A tryptophan, next to a tyrosine on a helix, marks the binding site on this target, a bacterial response regulatory domain-containing protein. The binder is a 64-residue minibinder. Every structure and binding effect described here is computed, not measured.

Target sequence: MKAKKLRILLVEDNPEDVLIAERSLMKANMREKSELFVVRDGQEALDFLRHKGKFPDAARPDLILLDLKLPKVNGHEVLAEIKADDRLRRIPVIVLTVSEREEDMVKAYNSGASGYITKPPSSAEFAKVIETVLDYWRISELPSQSGNGVESR

Starting binder: NEKEEEEEELRRLFIRWFRLQRKVANGEDSPEVYKELREVSRKIFKLSKKVGSSIFLIFVFFPQ

Predicted structure:
């Protein structure tokens, strides 16, 4: 069976970070295997996930990349609402933010985040983080192999 | 080289973590899956801090 495209919802207000994520997905190997959806505030994120407002036909994402600092509905509130909804709570949410504060990490943890990634200061390093997350997610669809080096020959 | 080995181990742990999250998303989420998610997440957290990675994975869904 052909692997379906990985659908990623990026919740991010910063246009530079959106551009970096889009460019990382435009690489030929990733573009054929991934689809990126971008919303720029917390209310749009919830509307997208609930198929409301501007997003009645939105696809269900396989992975959510969520910035904590968002206008309207902030990222912590978005995370809490996702994890309180039985239909949405199983979608992994990786927080992707500039904050290195332990209190933000603890709050995200208590709200149900699956992971927490601090944005590196350079665009090149940030692109590598995005590419790494996408690559690991893609590889995770492949059949599991023994870590002992016992592979079929 | 110790750092190269630790980065490769971290890579394997992340891939495993994503596989487990995929199982949960598909409803294949036995208590054993959650136990393994917790274990993998702890290893990722510890190793990420050791090697200075910007990626921290926190397992927060179902404490056991």
């Amino acid at each position: 069976m052909k692997a379906k495209k990985l659908r990623i919802l990026l919740v991010e207000d910063n246009p530079e970070d959106v551009l970096i994520a889009e460019r990382s997905l435009m690489k030929a190997n990733m573009r054929e295997k991934s689809e990126l959806f971008v919303v720029r505030d917390g209310q749009e994120a919830l509307d997208f996930l609930r198929h409301k407002g501007k997003f009645p036909d939105a696809a269900r994402p396989d992975l959510i990349l969520l910035d904590l600092k968002l206008p309207k509905v902030n990222g912590h509130e978005v995370l809490a609402e996702i994890k309180a909804d039985d239909r949405l709570r199983r979608i992994p949410v990786i927080v992707l933010t500039v904050s290195e504060r332990e209190e933000d990490m603890v709050k995200a943890y208590n709200s149900g985040a699956s992971g927490y990634i601090t944005k590196p200061p350079s665009s090149a390093e940030f692109a590598k983080v995005i590419e790494t997350v996408l690559d690991y997610w893609r590889i995770s669809e492949l059949p599991s192999q023994s870590g002992n080096g016992v592979e079929s020959r | 080289n110790e750092k190269e080995e630790e980065e490769e181990e971290l890579r394997r742990l992340f891939i495993r973590w994503f596989r487990l999250q995929r199982k949960v998303a598909n409803g294949e989420d036995s208590p054993e899956v959650y136990k393994e998610l917790r274990e993998v997440s702890r290893k990722i957290f510890k190793l990420s801090k050791k090697v200075g990675s910007s990626i921290f994975l926190i397992f927060v869904f179902f404490p056991q």

Substitutions are always in the binder. Each mutant is made from, and compared with, the best design so far, and its substitutions carry forward only where stated.

## V24I

V24, in the binder's first helix, rests against target R90. With isoleucine, predicted affinity is essentially unchanged. The larger side chain only grazes R90.

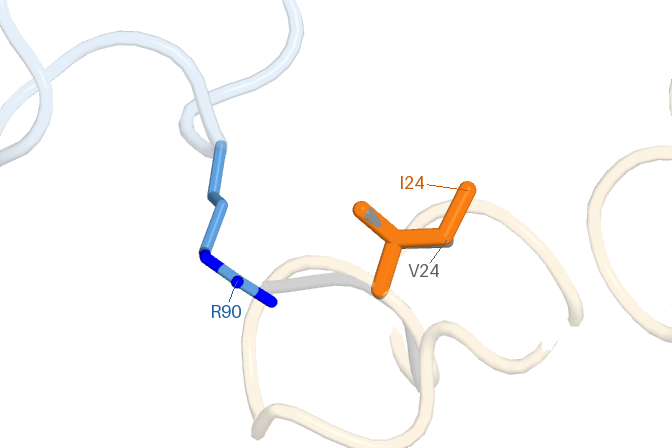
V24I beside R90, with the old side chain in gray, the new in orange and target residues in blue. The close-ups each come from a single predicted structure, whose polar contacts are dashed; a bond that most other predictions lack is treated as absent in the text.

## R11K

R11, in the same helix, lies against target Y136. The mutant performs about as well in silico. Lysine keeps the contact, suggesting that either long side chain serves.

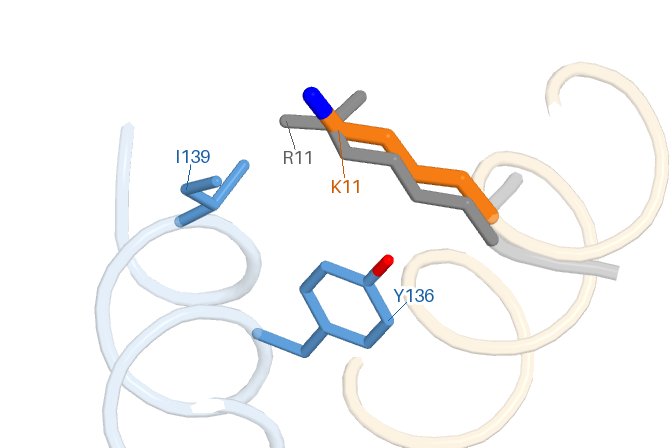
R11K with target Y136 and I139.

## R11I/F14G/R22M

R11 and F14 both touch target Y136, while R22 hydrogen-bonds to target W137 and S140 and forms a salt bridge with E141. Predicted affinity falls, and no reliable pose emerges. Losing an aromatic ring and arginine's polar bonds could each contribute, as could glycine's tendency to destabilize helices.

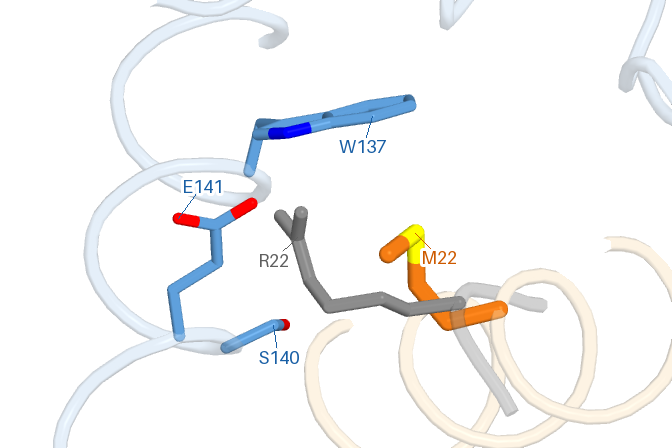
R22M with target W137, S140 and E141.

## Q21M/D29L/F61Q

Q21 touches target P92, loop residue D29 pairs with target R90, and F61 has no steady partner. Together the substitutions are expected neither to help nor to hurt. L29 trades the salt bridge for packing against R90, while M21 and Q61 only brush the target.

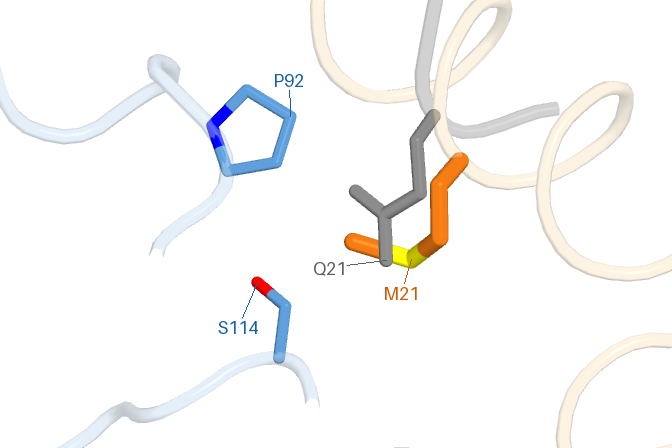
Q21M with target P92 and S114.

## F18Q/V24Y/I58F/V60L

F18 sits among target I94, Y136 and W137. V24 meets target R90, and loop residues I58 and V60 meet target Y109 and G112, respectively. This mutant underperforms in silico and cannot be placed with confidence. A polar glutamine in F18's hydrophobic patch is one plausible cause among the four changes.

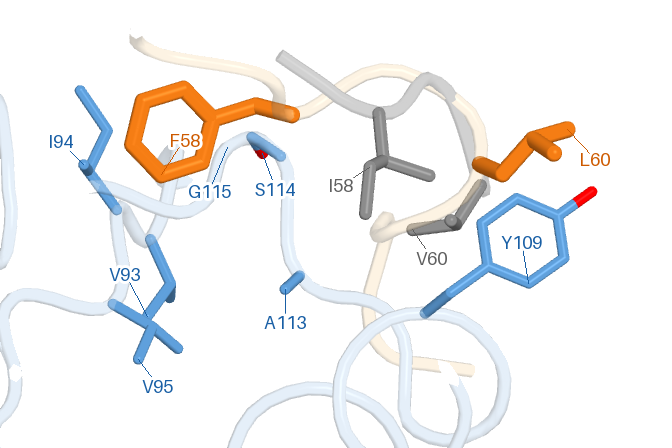
I58F/V60L laid onto the earlier design's pose, near target I94, Y109 and S114.

## D29E

D29 forms a salt bridge with target R90. Lengthening it to glutamate leaves predicted affinity about level. E29 reaches both target R89 and R90, but the extra pairing seems to add little, as is common for surface charges.

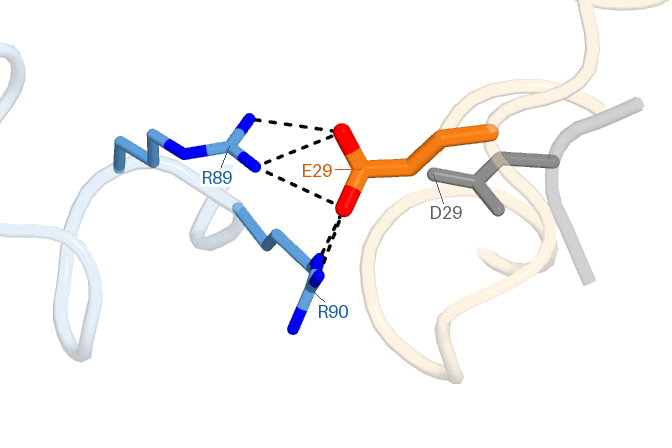
D29E with target R89 and R90.

## F62W

F62, in the binder's tail, has no lasting target contact. Tryptophan makes no appreciable difference in silico. It only skims target Y109, although binder F56 gains a contact with target Y136.

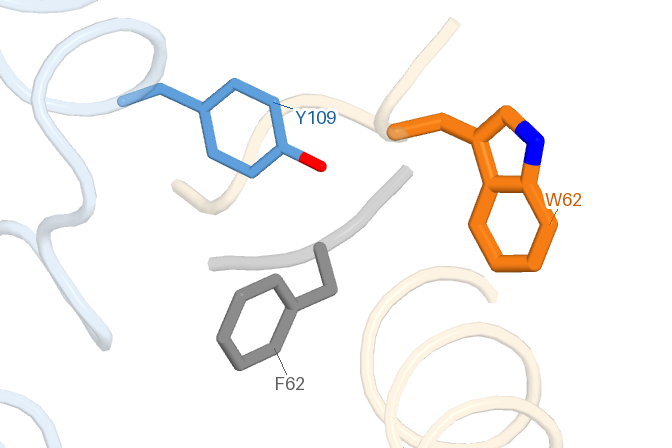
F62W near target Y109, with the old binder laid onto the new pose.

## A25M

A25, late in the first helix, lightly touches target R90. The mutant is expected to bind about equally well. Methionine reaches target D62, P92 and W137, so the contacts do not explain the lack of gain.

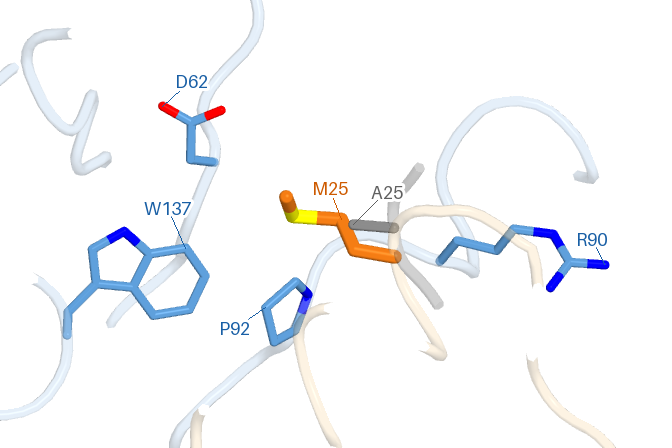
A25M with target D62, R90, P92 and W137.

## A25N/G27Y/I58F

A25 grazes target R90, loop residue G27 has no steady partner, and I58 touches target Y109. Predicted affinity rises sharply, and this becomes the best design so far.

F58 lies against target M105, Y109 and A113 through Y116, with a backbone hydrogen bond to S114. N25 meets target P92, while Y27, F62 and the backbone of V24 engage target R90. The phenyl ring probably fills its hollow better than isoleucine does. It cannot take sole credit, however, and I58F was also part of an earlier mutant that underperformed.

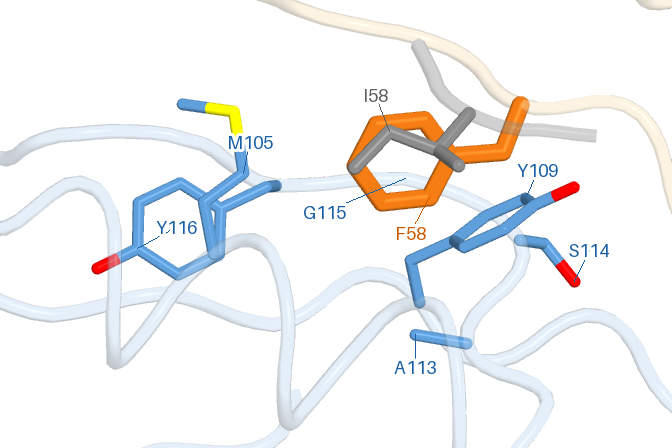
I58F with target M105, Y109 and A113 through Y116.

## N25Y

N25 rests on target P92. With tyrosine here, predicted affinity holds steady. Y25 hydrogen-bonds to target R60, D62 and the P61 backbone, perhaps only repaying the cost of displacing water from those groups.

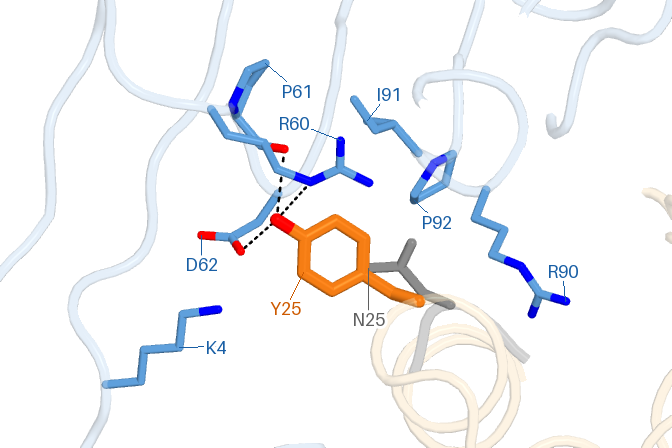
N25Y with target R60, P61, D62, I91 and P92.

## V24N/N25K/F56I

The V24 backbone bonds to target R90, and N25 touches target P92. F56, on the binder's strand, contacts target M105 and pairs with the Y116 backbone. The mutant is expected to be a much weaker binder. Its pose is uncertain, so repulsion between lysine and nearby target arginines, or loss of the F56 ring, remain conjectures.

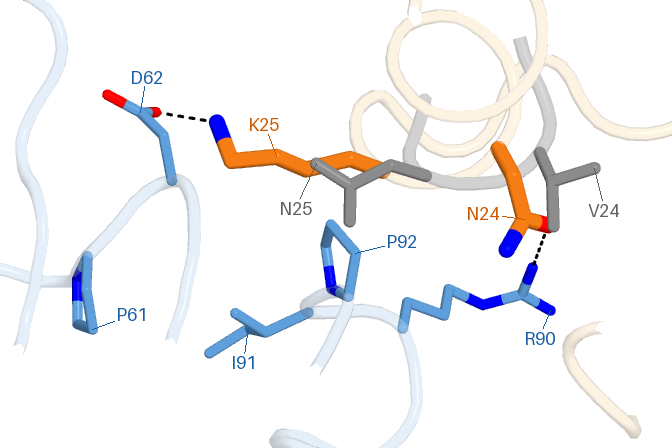
V24N/N25K with target D62, R90 and P92.

## R22Y/D29Y/F59M

R22 hydrogen-bonds to target S140 and the W137 backbone, D29 pairs with target R90, and F59 brushes target Y109. Predicted affinity falls steeply. Y22 still touches W137 but bonds to target K4 instead, Y29 replaces the salt bridge with a hydrogen bond, and M59 stays peripheral. Since an earlier mutant tolerated losing that bridge, R22Y is the likelier cause.

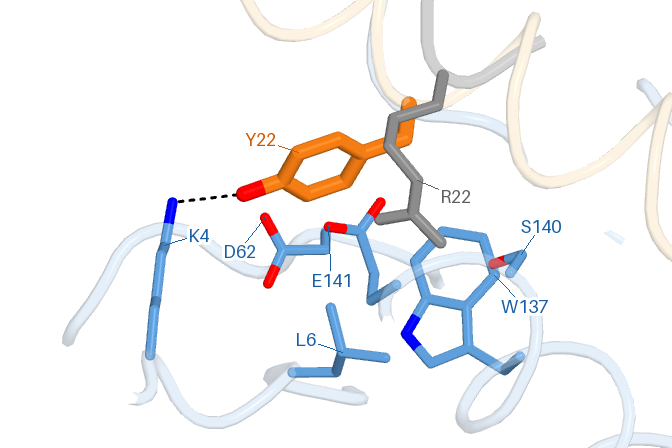
R22Y with target K4, D62, W137, S140 and E141.

## F58E

F58 occupies the hollow formed by target M105, Y109 and A113 through Y116. Glutamate is expected to hurt. It keeps the backbone bond to S114 but packs only against Y109. This single substitution suggests that the hollow prefers a large nonpolar ring to a charge.

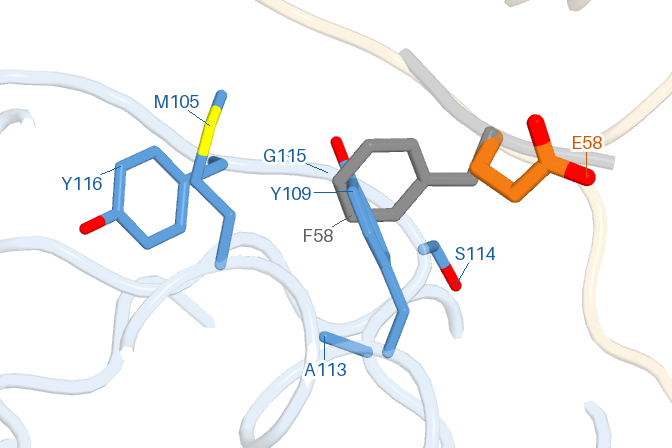
F58E with target M105, Y109, S114 and Y116.

## F18A

F18 extends from the first helix to target I94, Y136 and W137. The alanine mutant underperforms in silico. Only the W137 contact survives at this position, and binder R22 stops packing against that tryptophan, though binder W17 now reaches it. A methyl group is probably too small to cover the patch.

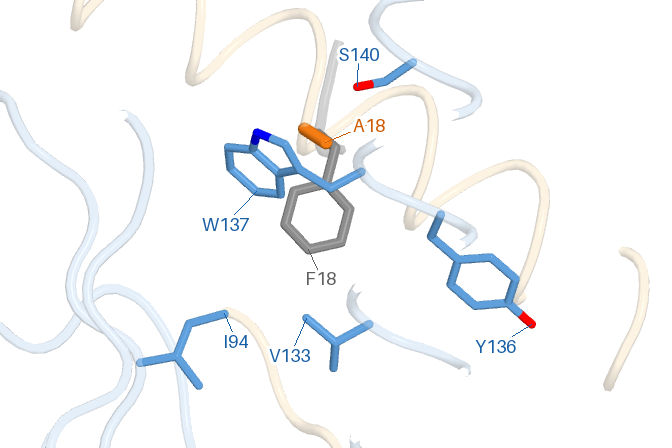
F18A with target I94, Y136 and W137.

## S54R

S54, just before the binder's strand, shares a backbone hydrogen bond with target T118. The mutant outperforms the best design so far in silico and replaces it.

Arginine keeps that bond, adds others to T118, forms a salt bridge with target E100 and lies against target P120 and V129. Binder I55 and L57 also gain contacts. Length and positive charge likely let it use a surface that serine cannot reach.

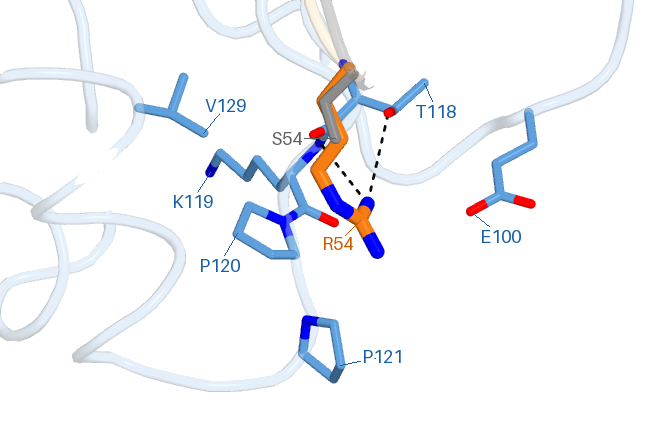
S54R with target E100, T118, P120 and V129.

## V24R/D29S/F56I/Q64R

V24, D29 and, marginally, Q64 contact target R90, while F56 lies on target M105. A much weaker binder is expected from this combination. The backbone bond and salt bridge to R90 both disappear, whereas I56 retains the strand contacts. Removing an acid and adding two arginines near target R89 and R90 plausibly creates repulsion.

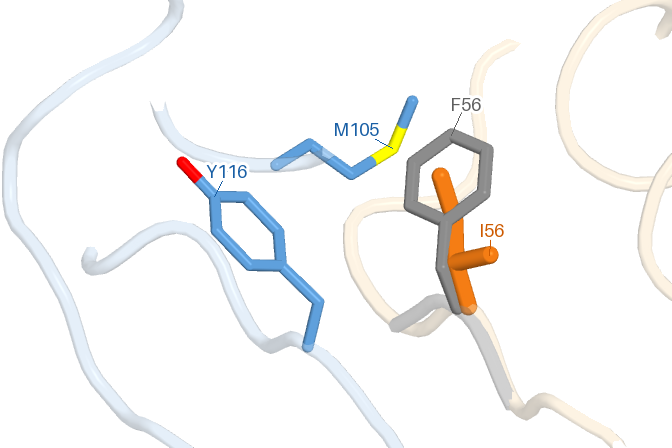
F56I with target M105 and Y116.

## V24E/Y27N/F56W/F62N

V24, Y27 and F62 surround target R90, with F62 also touching R89, and F56 meets target M105 and Y116. Predicted affinity falls. All three new polar residues hydrogen-bond to R90, and W56 preserves the strand pairing, but binder L57 loses target I94. Aromatic packing may suit these arginines better than small polar groups do, though no substitution is isolated.

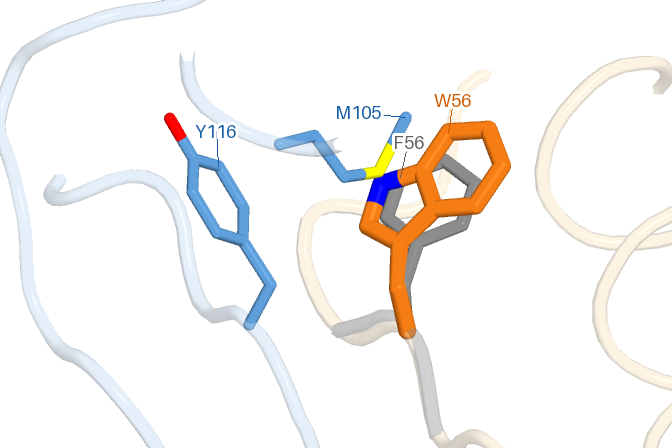
F56W with target M105 and Y116.

## E2Q/F14Y/V24I/F45Y

E2 makes no steady contact, F14 touches target Y136, and V24 bonds to target R90. F45, in the second helix, grazes target E102 and M105. This mutant is expected to be a stronger binder, and all four substitutions carry forward.

Y45 gains a hydrogen bond to E102, while the other three positions behave as before. The new hydroxyl is thus a likely, though unproven, contributor. The gain comes despite losses elsewhere, including the salt bridge from binder R22 to target E141.

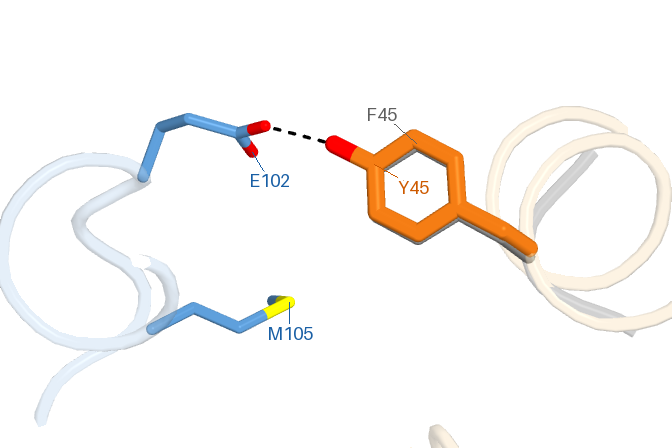
F45Y with target E102 and M105.

## F56Y

F56 lies on target M105 and pairs with the Y116 backbone. Tyrosine is roughly neutral in silico. Both contacts persist, and the hydroxyl appears to find no partner.

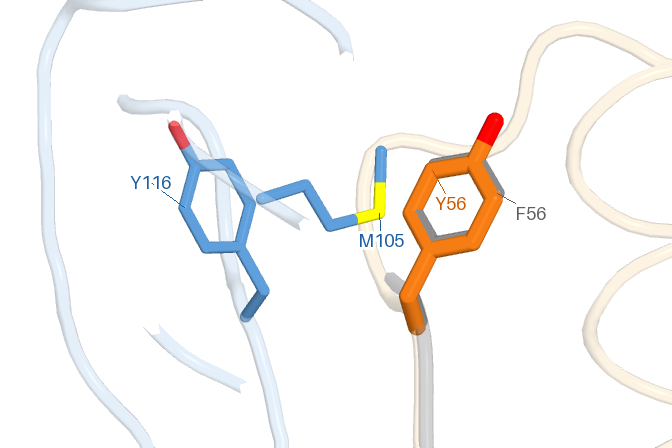
F56Y with target M105 and Y116.

## The final design and the target's preferences

The best design overall carries E2Q/F14Y/V24I/A25N/G27Y/F45Y/S54R/I58F. It far outperforms the starting binder in silico, and its interface is predicted with confidence.

Final binder: NQKEEEEEELRRLYIRWFRLQRKINNYEDSPEVYKELREVSRKIYKLSKKVGSRIFLFFVFFPQ

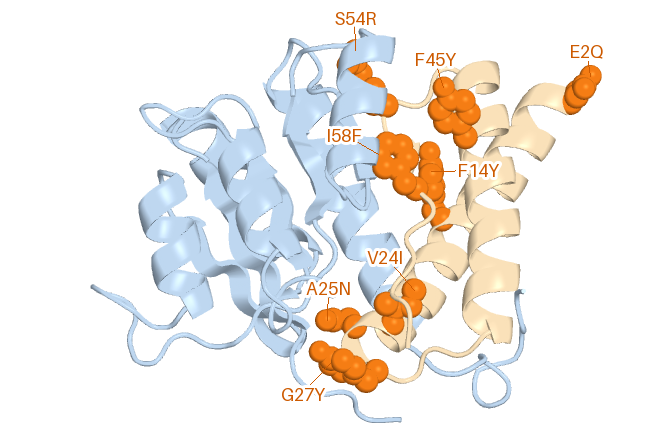
The final complex, with the target in pale blue, the binder in pale orange and side chains that differ from the start as orange spheres.

The predictions favor two aromatic anchors on the binder, each supported by a single substitution: F18 against target I94, Y136 and W137, and F58 in the hollow beside target M105 and Y109. They also favor arginine at binder position 54, reaching target E100 and T118, and backbone pairing from positions 54, 56 and 58. Either phenylalanine or tyrosine serves at 56.

Less certainly, because the evidence comes from combined substitutions, they favor binder R22 by target W137 and S140, Y45 by target E102, and aromatic rings at binder positions 27 and 62 around target R90. Extra contacts from positions 25 and 29 bring no predicted gain. The computed results argue against shrinking F18 or putting an acid at 58 and, more tentatively, against replacing R22, placing isoleucine at 56 or adding positive charge near target R89 and R90.